# Mutating a minibinder against a Shewanella BRCT domain

A threonine near the start of a helix is the landmark of this site on a BRCT domain-containing protein from Shewanella. Around it lie a lysine, an arginine, several asparagines and glycine-containing loops. The binder is an 80-residue, three-helix miniprotein.

Target sequence: MEPLEPLTVQGSSIRGLNHVFTGKMQQNRNAMSAKAESLGANVQNGVSGTTDYLVIGENVGATKLNAAKAKGTKVITEAEYEQMIG

Starting binder: MTKEEIRALAEAHVRESLNDWPDEKNPEKLLRIVGEAATAATFAILSATVPPTEEGIRRMRSDVGAVATRAVEILARKLQ

Backbone model:
Amino acid sequence: MEPLEPLTVQGSSIRGLNHVFTGKMQQNRNAMSAKAESLGANVQNGVSGTTDYLVIGENVGATKLNAAKAKGTKVITEAEYEQMIG
Amino acid sequence: MTKEEIRALAEAHVRESLNDWPDEKNPEKLLRIVGEAATAATFAILSATVPPTEEGIRRMRSDVGAVATRAVEILARKLQ
């Protein structure tokens, strides 16, 4: 069993998933993007049919929110995203 | 969609994506940001379902072309 790797949920919740970060966040955007990629996620710059999560900060633009609503993309806050990845 | 709506869609996607990276100055990254935003706008147009007729395909080509044109216009001004 082991030692391939221990059971962990950190990073695994977003591995392989497509994310868009939008709006003003408490964290530096480049740092957030790099961490997401280090955890195996993909960072997109626009909402598409392949986007799994739209992560929002403050002062979010309407176009990405509307696109997420139209496509059923899950919208989560910066705080919810950080809790998800641990 | 009208041509005006297509341009507005493209512009909204591109400007929102550029605003998500307000301190970015690297031309190569700006091109990627704009290109990805234009791709997202293109998928939004194509996902609206167009009949697979000659006219429908011609309209899709025109609409996709308008997105690309507007995206490049915005990028060019950003780089000036």

The structures here are modeled, and every effect on binding is a prediction drawn from them, not a measurement.

Initially, the binder's first helix puts His13 and Glu16 against that threonine, the target's Thr63, while binder Asp20 reaches the target's Thr22. Trp21 in the following binder loop rests on the target's Arg29, and Glu36 in the second helix meets the target's Asn45. All mutations are in the binder, and each variant is built on and compared with the incumbent, the best design so far.

## p.Glu16Asp

In this binder, p.Glu16Asp is predicted to reduce binding. Glu16 packs on the target's Gly61, Thr63 and Lys64, hydrogen bonding to the Thr63 side chain and the backbone of Thr63 and Lys64. Exposed amides at a helix start suit a carboxylate. Aspartate keeps the charge but may fall short of them, and the variant has no reliable pose.

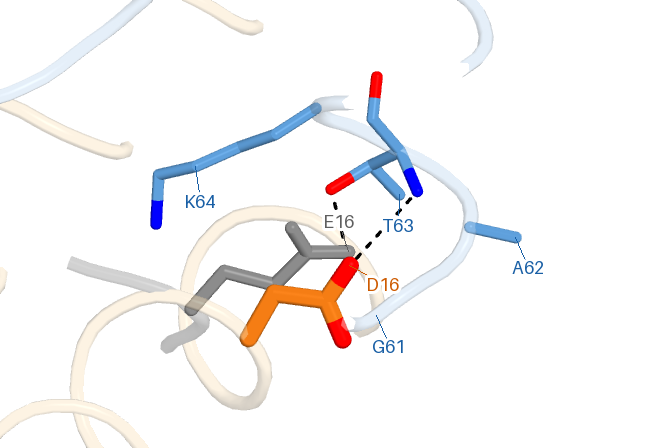
p.Glu16Asp beside target Gly61, Ala62, Thr63 and Lys64, with the old side chain gray, the new one orange and target residues blue. Only one of the repeated predictions is pictured each time, with dashes for its possible hydrogen bonds; some don't hold up in repeat predictions, and the text doesn't count them.

## p.Glu16Ala/p.Asp20Met/p.Phe43Trp

Owing to p.Glu16Ala/p.Asp20Met/p.Phe43Trp, the modeled complex weakens. Besides Glu16, this removes Asp20, which hydrogen bonds to the target's Thr22, Gly23 backbone and, through its own backbone, Arg29, and forms a salt bridge with Lys64. Binder Phe43 has no steady contact. Losing both carboxylates plausibly explains why the docking becomes uncertain.

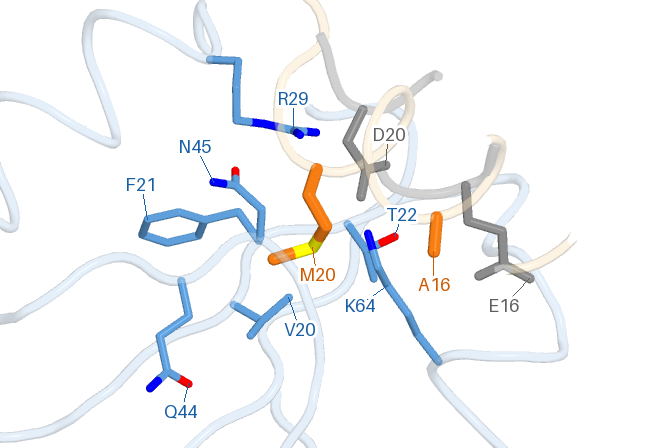
p.Asp20Met and p.Glu16Ala, overlaid on the earlier pose, near target Thr22, Arg29 and Lys64.

## p.Glu16Leu/p.Ile33Gln/p.Phe43Glu

Should p.Glu16Leu/p.Ile33Gln/p.Phe43Glu be made, recognition of the target is expected to deteriorate. Leucine offers bulk but cannot accept Glu16's hydrogen bonds. Ile33, which only grazes the target's Asn45, and Phe43 both turn polar, possibly unsettling the second helix. No dependable pose emerges, and the starting design remains the incumbent.

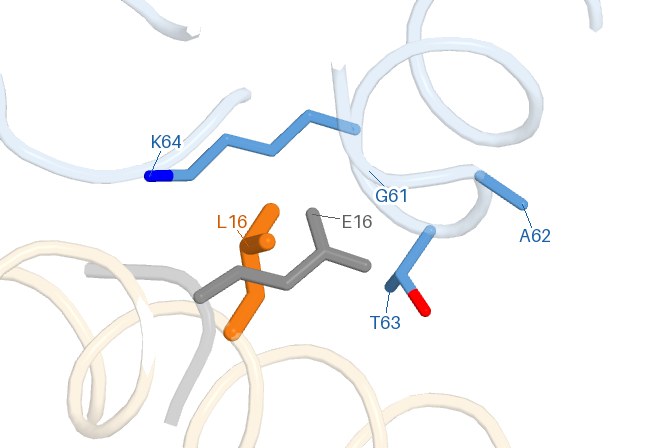
p.Glu16Leu, overlaid on the earlier pose, beside target Gly61 through Lys64.

## p.His13Phe

What p.His13Phe produces, where the target is concerned, is tighter predicted binding. Both rings pack on the target's Thr63, but the nonpolar phenyl may suit its methyl group better.

The pose also shifts. Binder Asn19 gains a hydrogen bond to the target's Asn59 backbone, Ala41 pairs backbone to backbone with the target's Val47, and Ala44 settles on the target's Ala67. In exchange, binder Glu16 loses its bond to the Lys64 backbone, and binder Ser17 lets go of Lys64 and the Asn45 backbone. This variant becomes the incumbent.

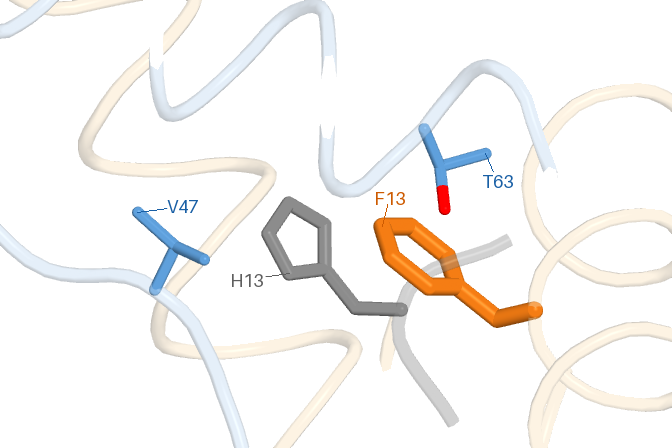
p.His13Phe with target Thr63 and Val47.

## p.Trp21Asn/p.Glu24Thr/p.Glu36Asn

Predicted outcome of p.Trp21Asn/p.Glu24Thr/p.Glu36Asn: it strongly destabilizes the complex. Trp21 covers the target's Arg29, Glu24 brushes its Asn30, and Glu36 hydrogen bonds to its Asn45. Asparagine lacks the broad face of one and the reach of the other, so either replacement could underlie the loss of a well-defined pose.

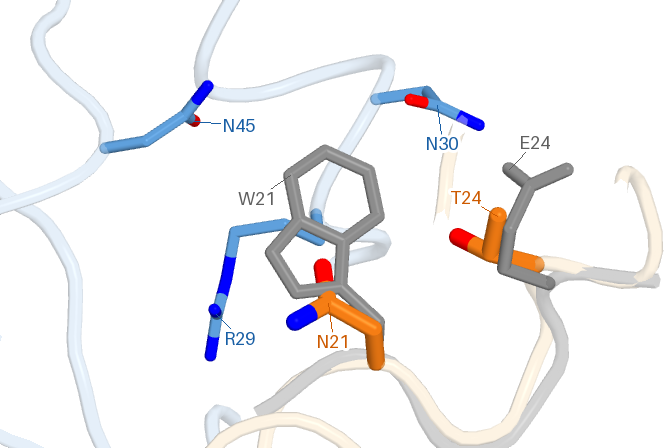
p.Trp21Asn and p.Glu24Thr, overlaid on the earlier pose, near target Arg29, Asn30 and Asn45.

## p.Leu9Asn/p.Ala12Tyr/p.Asp20His

In this binder, p.Leu9Asn/p.Ala12Tyr/p.Asp20His sharply reduces predicted binding. Leu9 and Ala12 only skim the target's Thr63, whereas Asp20 is tied to its Thr22, Gly23 and Arg29. Histidine may fit that polar niche poorly, although the bulky Tyr12 is also a suspect. The variant cannot be placed with confidence.

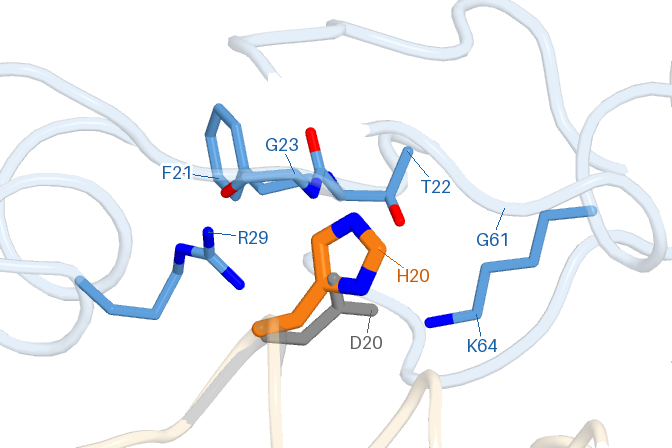
p.Asp20His, overlaid on the earlier pose, among target Thr22, Gly23, Arg29 and Lys64.

## p.Phe13Met/p.Glu24Asp/p.Glu36Asn

Owing to p.Phe13Met/p.Glu24Asp/p.Glu36Asn, the complex is predicted to weaken greatly. A flexible chain replaces the ring on the target's Thr63, and shorter side chains replace those facing its Asn30 and Asn45. The docking is again unresolved. Asn36 recurs from an earlier setback, which is suggestive but does not isolate it.

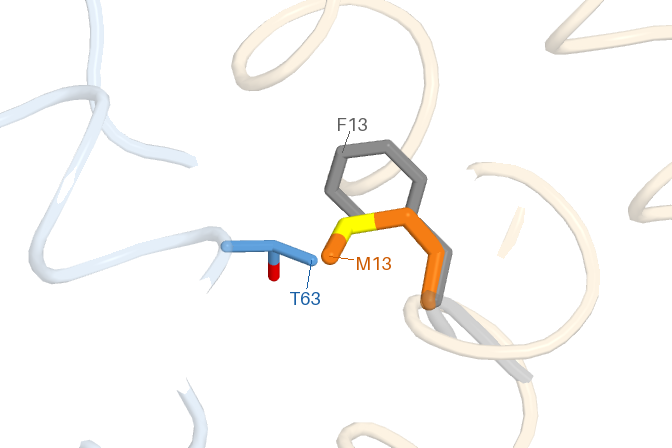
p.Phe13Met, overlaid on the earlier pose, next to target Thr63.

## p.Ala12Tyr/p.Lys29Ile/p.Glu36Lys

Should p.Ala12Tyr/p.Lys29Ile/p.Glu36Lys be made, modeled recognition will deteriorate severely. Isoleucine cannot reproduce the hydrogen bond from binder Lys29 to the target's Asn30. Lys36 puts a donor where an acceptor meets the target's Asn45, and Tyr12 adds bulk near Thr63. With no trustworthy pose, these costs cannot be separated.

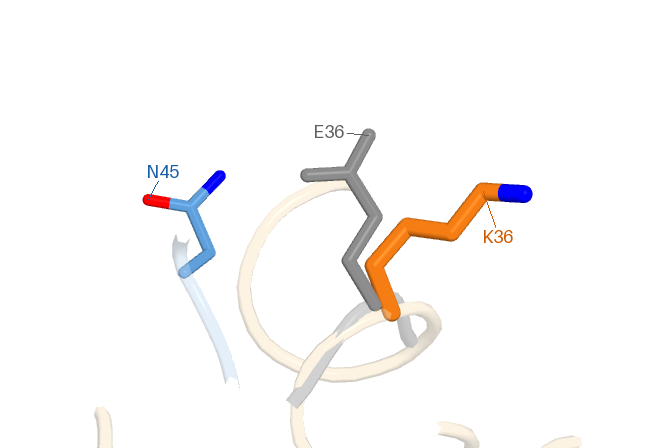
p.Glu36Lys, overlaid on the earlier pose, facing target Asn45.

## p.Ala41Asp/p.Arg70Leu/p.Arg77Glu

What p.Ala41Asp/p.Arg70Leu/p.Arg77Glu produces is much tighter predicted binding. Ala41, in the second helix, offers just a backbone hydrogen bond to the target's Val47. Asp41 bonds to the Val47 backbone, packs on the target's Lys64 and Ala67, and forms a salt bridge with Lys64, which binder Asp20 gives up.

Positions 70 and 77, in the third helix, make no steady target contact before or after. Asp41 is thus the likeliest contributor, though removing two arginines could also help against a basic site. All three mutations enter the incumbent.

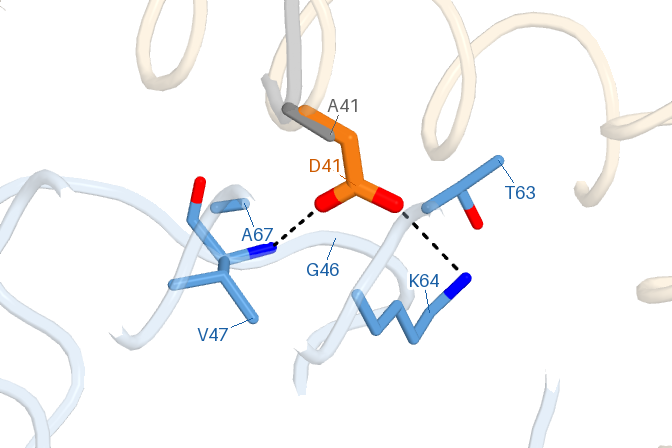
p.Ala41Asp among target Gly46, Val47, Thr63, Lys64 and Ala67.

## p.Phe13Pro/p.Ile33Val/p.Ala48Leu

Outcome of p.Phe13Pro/p.Ile33Val/p.Ala48Leu: the modeled complex is heavily destabilized. Pro13 gives up the packing on the target's Thr63 and may distort the first helix. Binder Ser47 also loses a hydrogen bond to the target's Lys71. Val33 now packs on the target's Asn45, Asp41 picks up Thr63, and Leu48 keeps alanine's contact with the target's Ala70, but these evidently do not compensate.

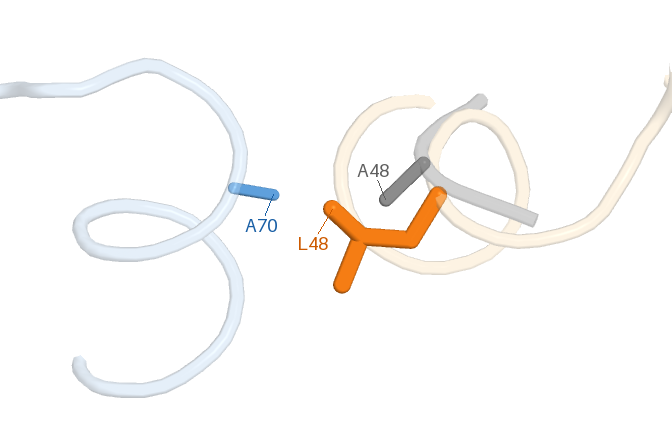
p.Ala48Leu against target Ala70.

## p.Leu9Trp/p.Ala40Lys/p.Ile45Phe

In this binder, p.Leu9Trp/p.Ala40Lys/p.Ile45Phe is expected to reduce binding drastically. Ala40 lies against the target's Gly46, Ile45 against its Asn66 and Ala67, and Leu9 at the fringe of Thr63. All three grow, and no convincing pose remains. Crowding is a reasonable guess, since an alanine packed on glycine usually has little spare room.

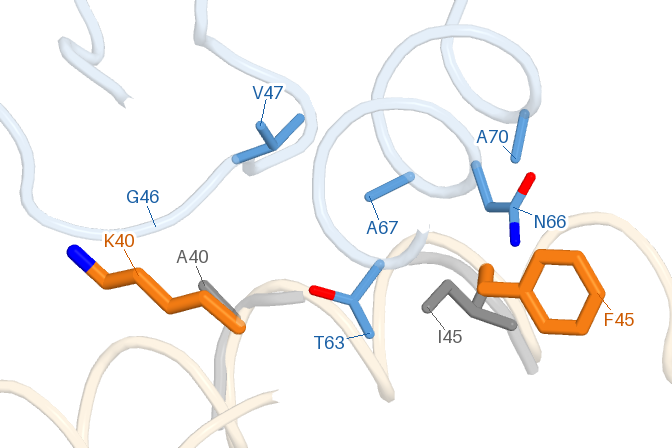
p.Ile45Phe and p.Ala40Lys near target Gly46, Val47, Asn66 and Ala67.

## p.Asp20Arg/p.Trp21Asp/p.Ile45Thr

Owing to p.Asp20Arg/p.Trp21Asp/p.Ile45Thr, the computed complex weakens substantially and its arrangement becomes unclear. Arg20 brings a long cation to the niche by the target's Thr22 and Gly23. Asp21 could in principle pair with the target's Arg29, but it sacrifices the ring packed there. Thr45 offers less nonpolar surface to the target's Asn66 and Ala67.

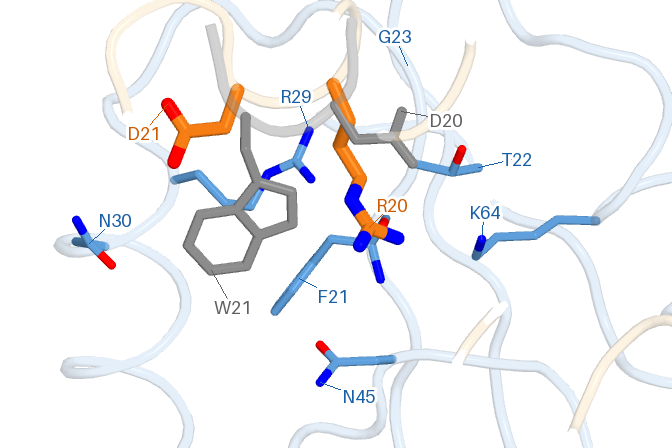
p.Asp20Arg and p.Trp21Asp, overlaid on the earlier pose, near target Thr22, Gly23 and Arg29.

## p.Trp21Tyr/p.Val34Ile/p.Glu54Pro

Should p.Trp21Tyr/p.Val34Ile/p.Glu54Pro be made, recognition is predicted to improve. Tyr21 packs on the target's Arg29 as tryptophan does, preserving the kind of aromatic face that suits a guanidinium group. Neither position 34 in the second helix nor position 54 in the third steadily touches the target, so the contacts do not explain the gain. The incumbent takes on all three mutations.

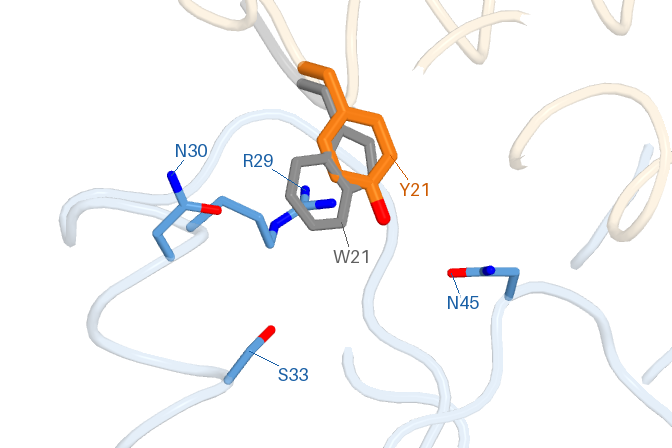
p.Trp21Tyr with target Arg29, Asn30, Ser33 and Asn45.

## p.Tyr21Thr/p.Ile33Leu/p.Asp41Asn

What p.Tyr21Thr/p.Ile33Leu/p.Asp41Asn produces is far weaker predicted binding. Thr21 takes the ring away from the target's Arg29, and Leu33 reshapes a side chain that now packs on its Asn45. Asn41 retains aspartate's size but cannot form a salt bridge with the target's Lys64. Any of these might account for the uncertain docking.

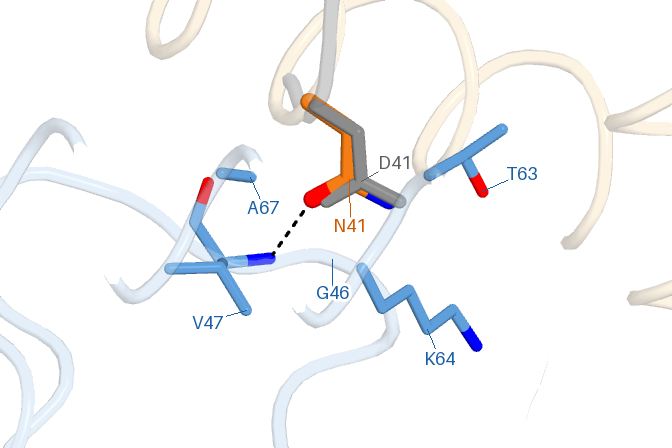
p.Asp41Asn among target Val47, Lys64 and Ala67.

## p.Glu24Arg/p.Ile33Leu/p.Asp41Thr

Computed outcome of p.Glu24Arg/p.Ile33Leu/p.Asp41Thr: it greatly destabilizes the complex. Tyr21 stays this time, yet the pose is still unreliable. Thr41 removes the charge paired with the target's Lys64, and Arg24 reverses a charge near its Asn30. This fits a preference for an acid at 41, but Leu33 accompanies both neutral replacements and clouds the comparison.

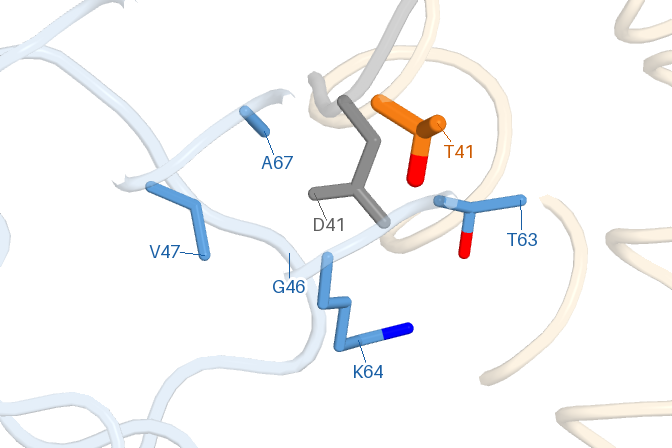
p.Asp41Thr, overlaid on the earlier pose, near target Val47, Lys64 and Ala67.

## p.Ala48Lys

In this binder, p.Ala48Lys reduces modeled binding. Lysine packs on the target's Ala70 just as alanine does, so no lost contact explains the drop. Like the earlier leucine, it adds size without finding a new partner, and its charge may be unwelcome beside the target's Lys69 and Lys71.

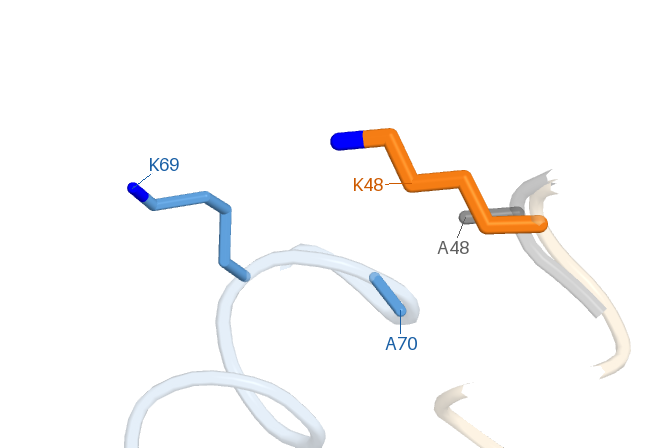
p.Ala48Lys beside target Lys69 and Ala70.

## p.Ala12Leu

Owing to p.Ala12Leu alone, the predicted complex weakens dramatically. Ala12 lightly touches the target's Thr63, while Leu12 has no steady target contact. So small a loss hardly explains the effect. Both Tyr12 variants also fare badly, which suggests that bulk here interferes with how the first helix sits.

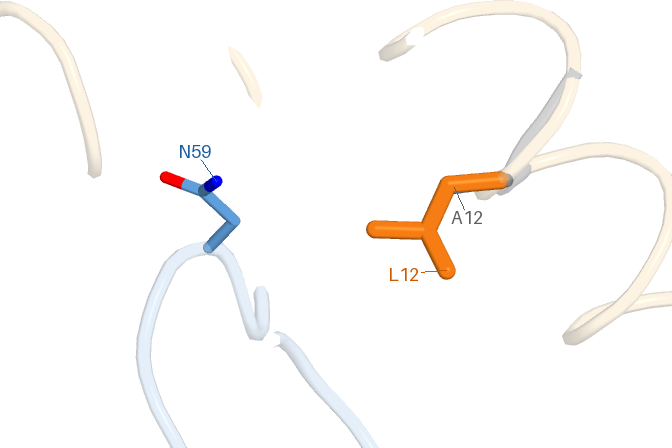
p.Ala12Leu near target Asn59, with the old binder overlaid on the new pose.

## p.Leu9Ile

Should p.Leu9Ile be made, recognition is expected to deteriorate. Leu9's glancing contact with the target's Thr63 disappears. Isoleucine branches closer to the backbone and is less favorable in a helix, so shape may matter even at this rim, although the contacts offer little evidence.

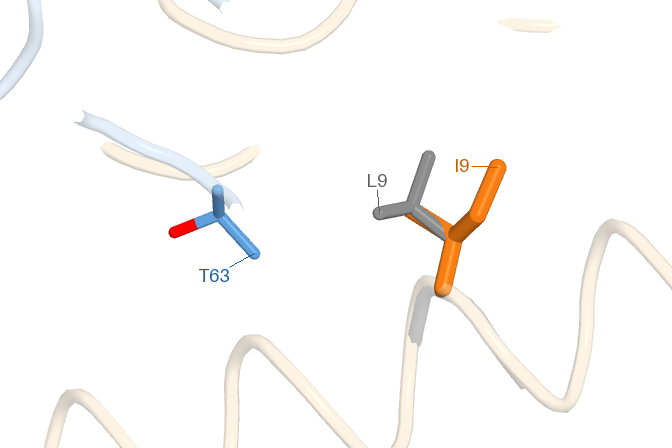
p.Leu9Ile next to target Thr63.

## p.Ala12Leu/p.Asp20Phe/p.Ser47Gly

What p.Ala12Leu/p.Asp20Phe/p.Ser47Gly produces is much weaker predicted binding, with no settled pose. Phe20 cannot make aspartate's side-chain hydrogen bonds around the target's Thr22 and Gly23. Gly47 removes a slight contact with its Lys71 and may loosen the helix. Leu12 is already very costly alone, so this says little about the other two.

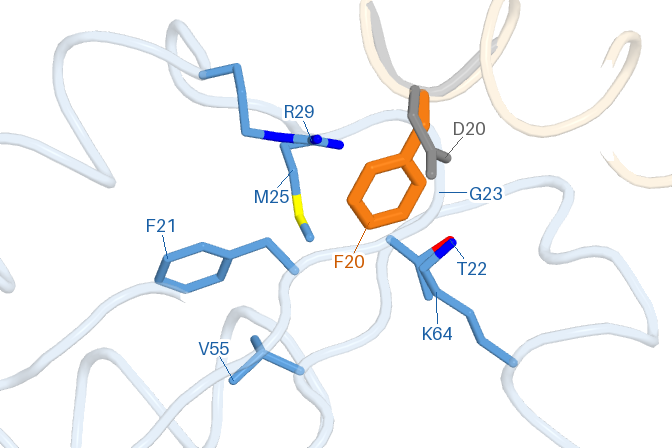
p.Asp20Phe, overlaid on the earlier pose, among target Phe21, Thr22, Gly23 and Arg29.

## The resulting binder and what the target wants

The overall best design is p.His13Phe/p.Trp21Tyr/p.Val34Ile/p.Ala41Asp/p.Glu54Pro/p.Arg70Leu/p.Arg77Glu. It is predicted to bind far better than the starting design, with a confidently modeled interface.

Final binder: MTKEEIRALAEAFVRESLNDYPDEKNPEKLLRIIGEAATADTFAILSATVPPTPEGIRRMRSDVGAVATLAVEILAEKLQ

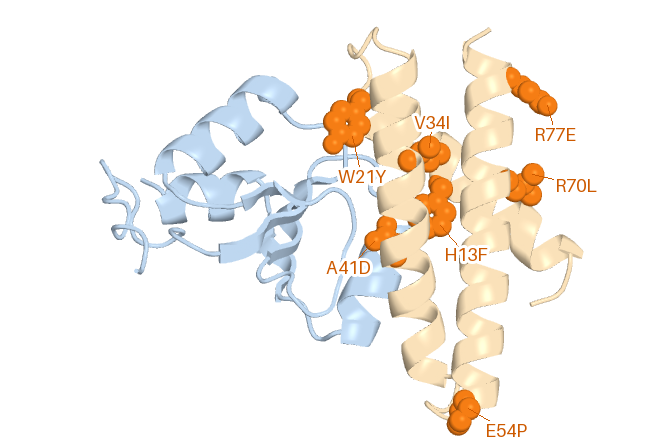
The whole final complex, with the target pale blue, the binder pale orange and side chains that differ from the start as orange spheres.

The predictions favor carboxylates matched to particular polar features. Binder Glu16 reaches the target's Thr63 and the backbone of Ala62 and Thr63, and binder Asp20 engages its Thr22 and Gly23. Binder Glu36 meets the target's Asn45, while Asp41 links its Val47 backbone and Lys64. Only at position 16 is an acid's replacement tested alone, and there length appears to matter as well as charge.

They also favor aromatic rings at binder positions 13 and 21, with phenylalanine on the target's Thr63 and tyrosine or tryptophan on its Arg29. Along the second helix, the best model keeps Ile33 on the target's Asn45 and Ile45 on its Thr63, Asn66 and Ala67. Small alanines at binder positions 40, 44 and 48 lie against the target's Gly46, Ala67 and Ala70, respectively.

On these predictions, avoid shortening or neutralizing the interface acids, removing either ring, adding bulk at binder position 12 or placing lysine at 48. Keep Leu9 as well, since even a residue at the edge of the interface can be sensitive to a conservative mutation.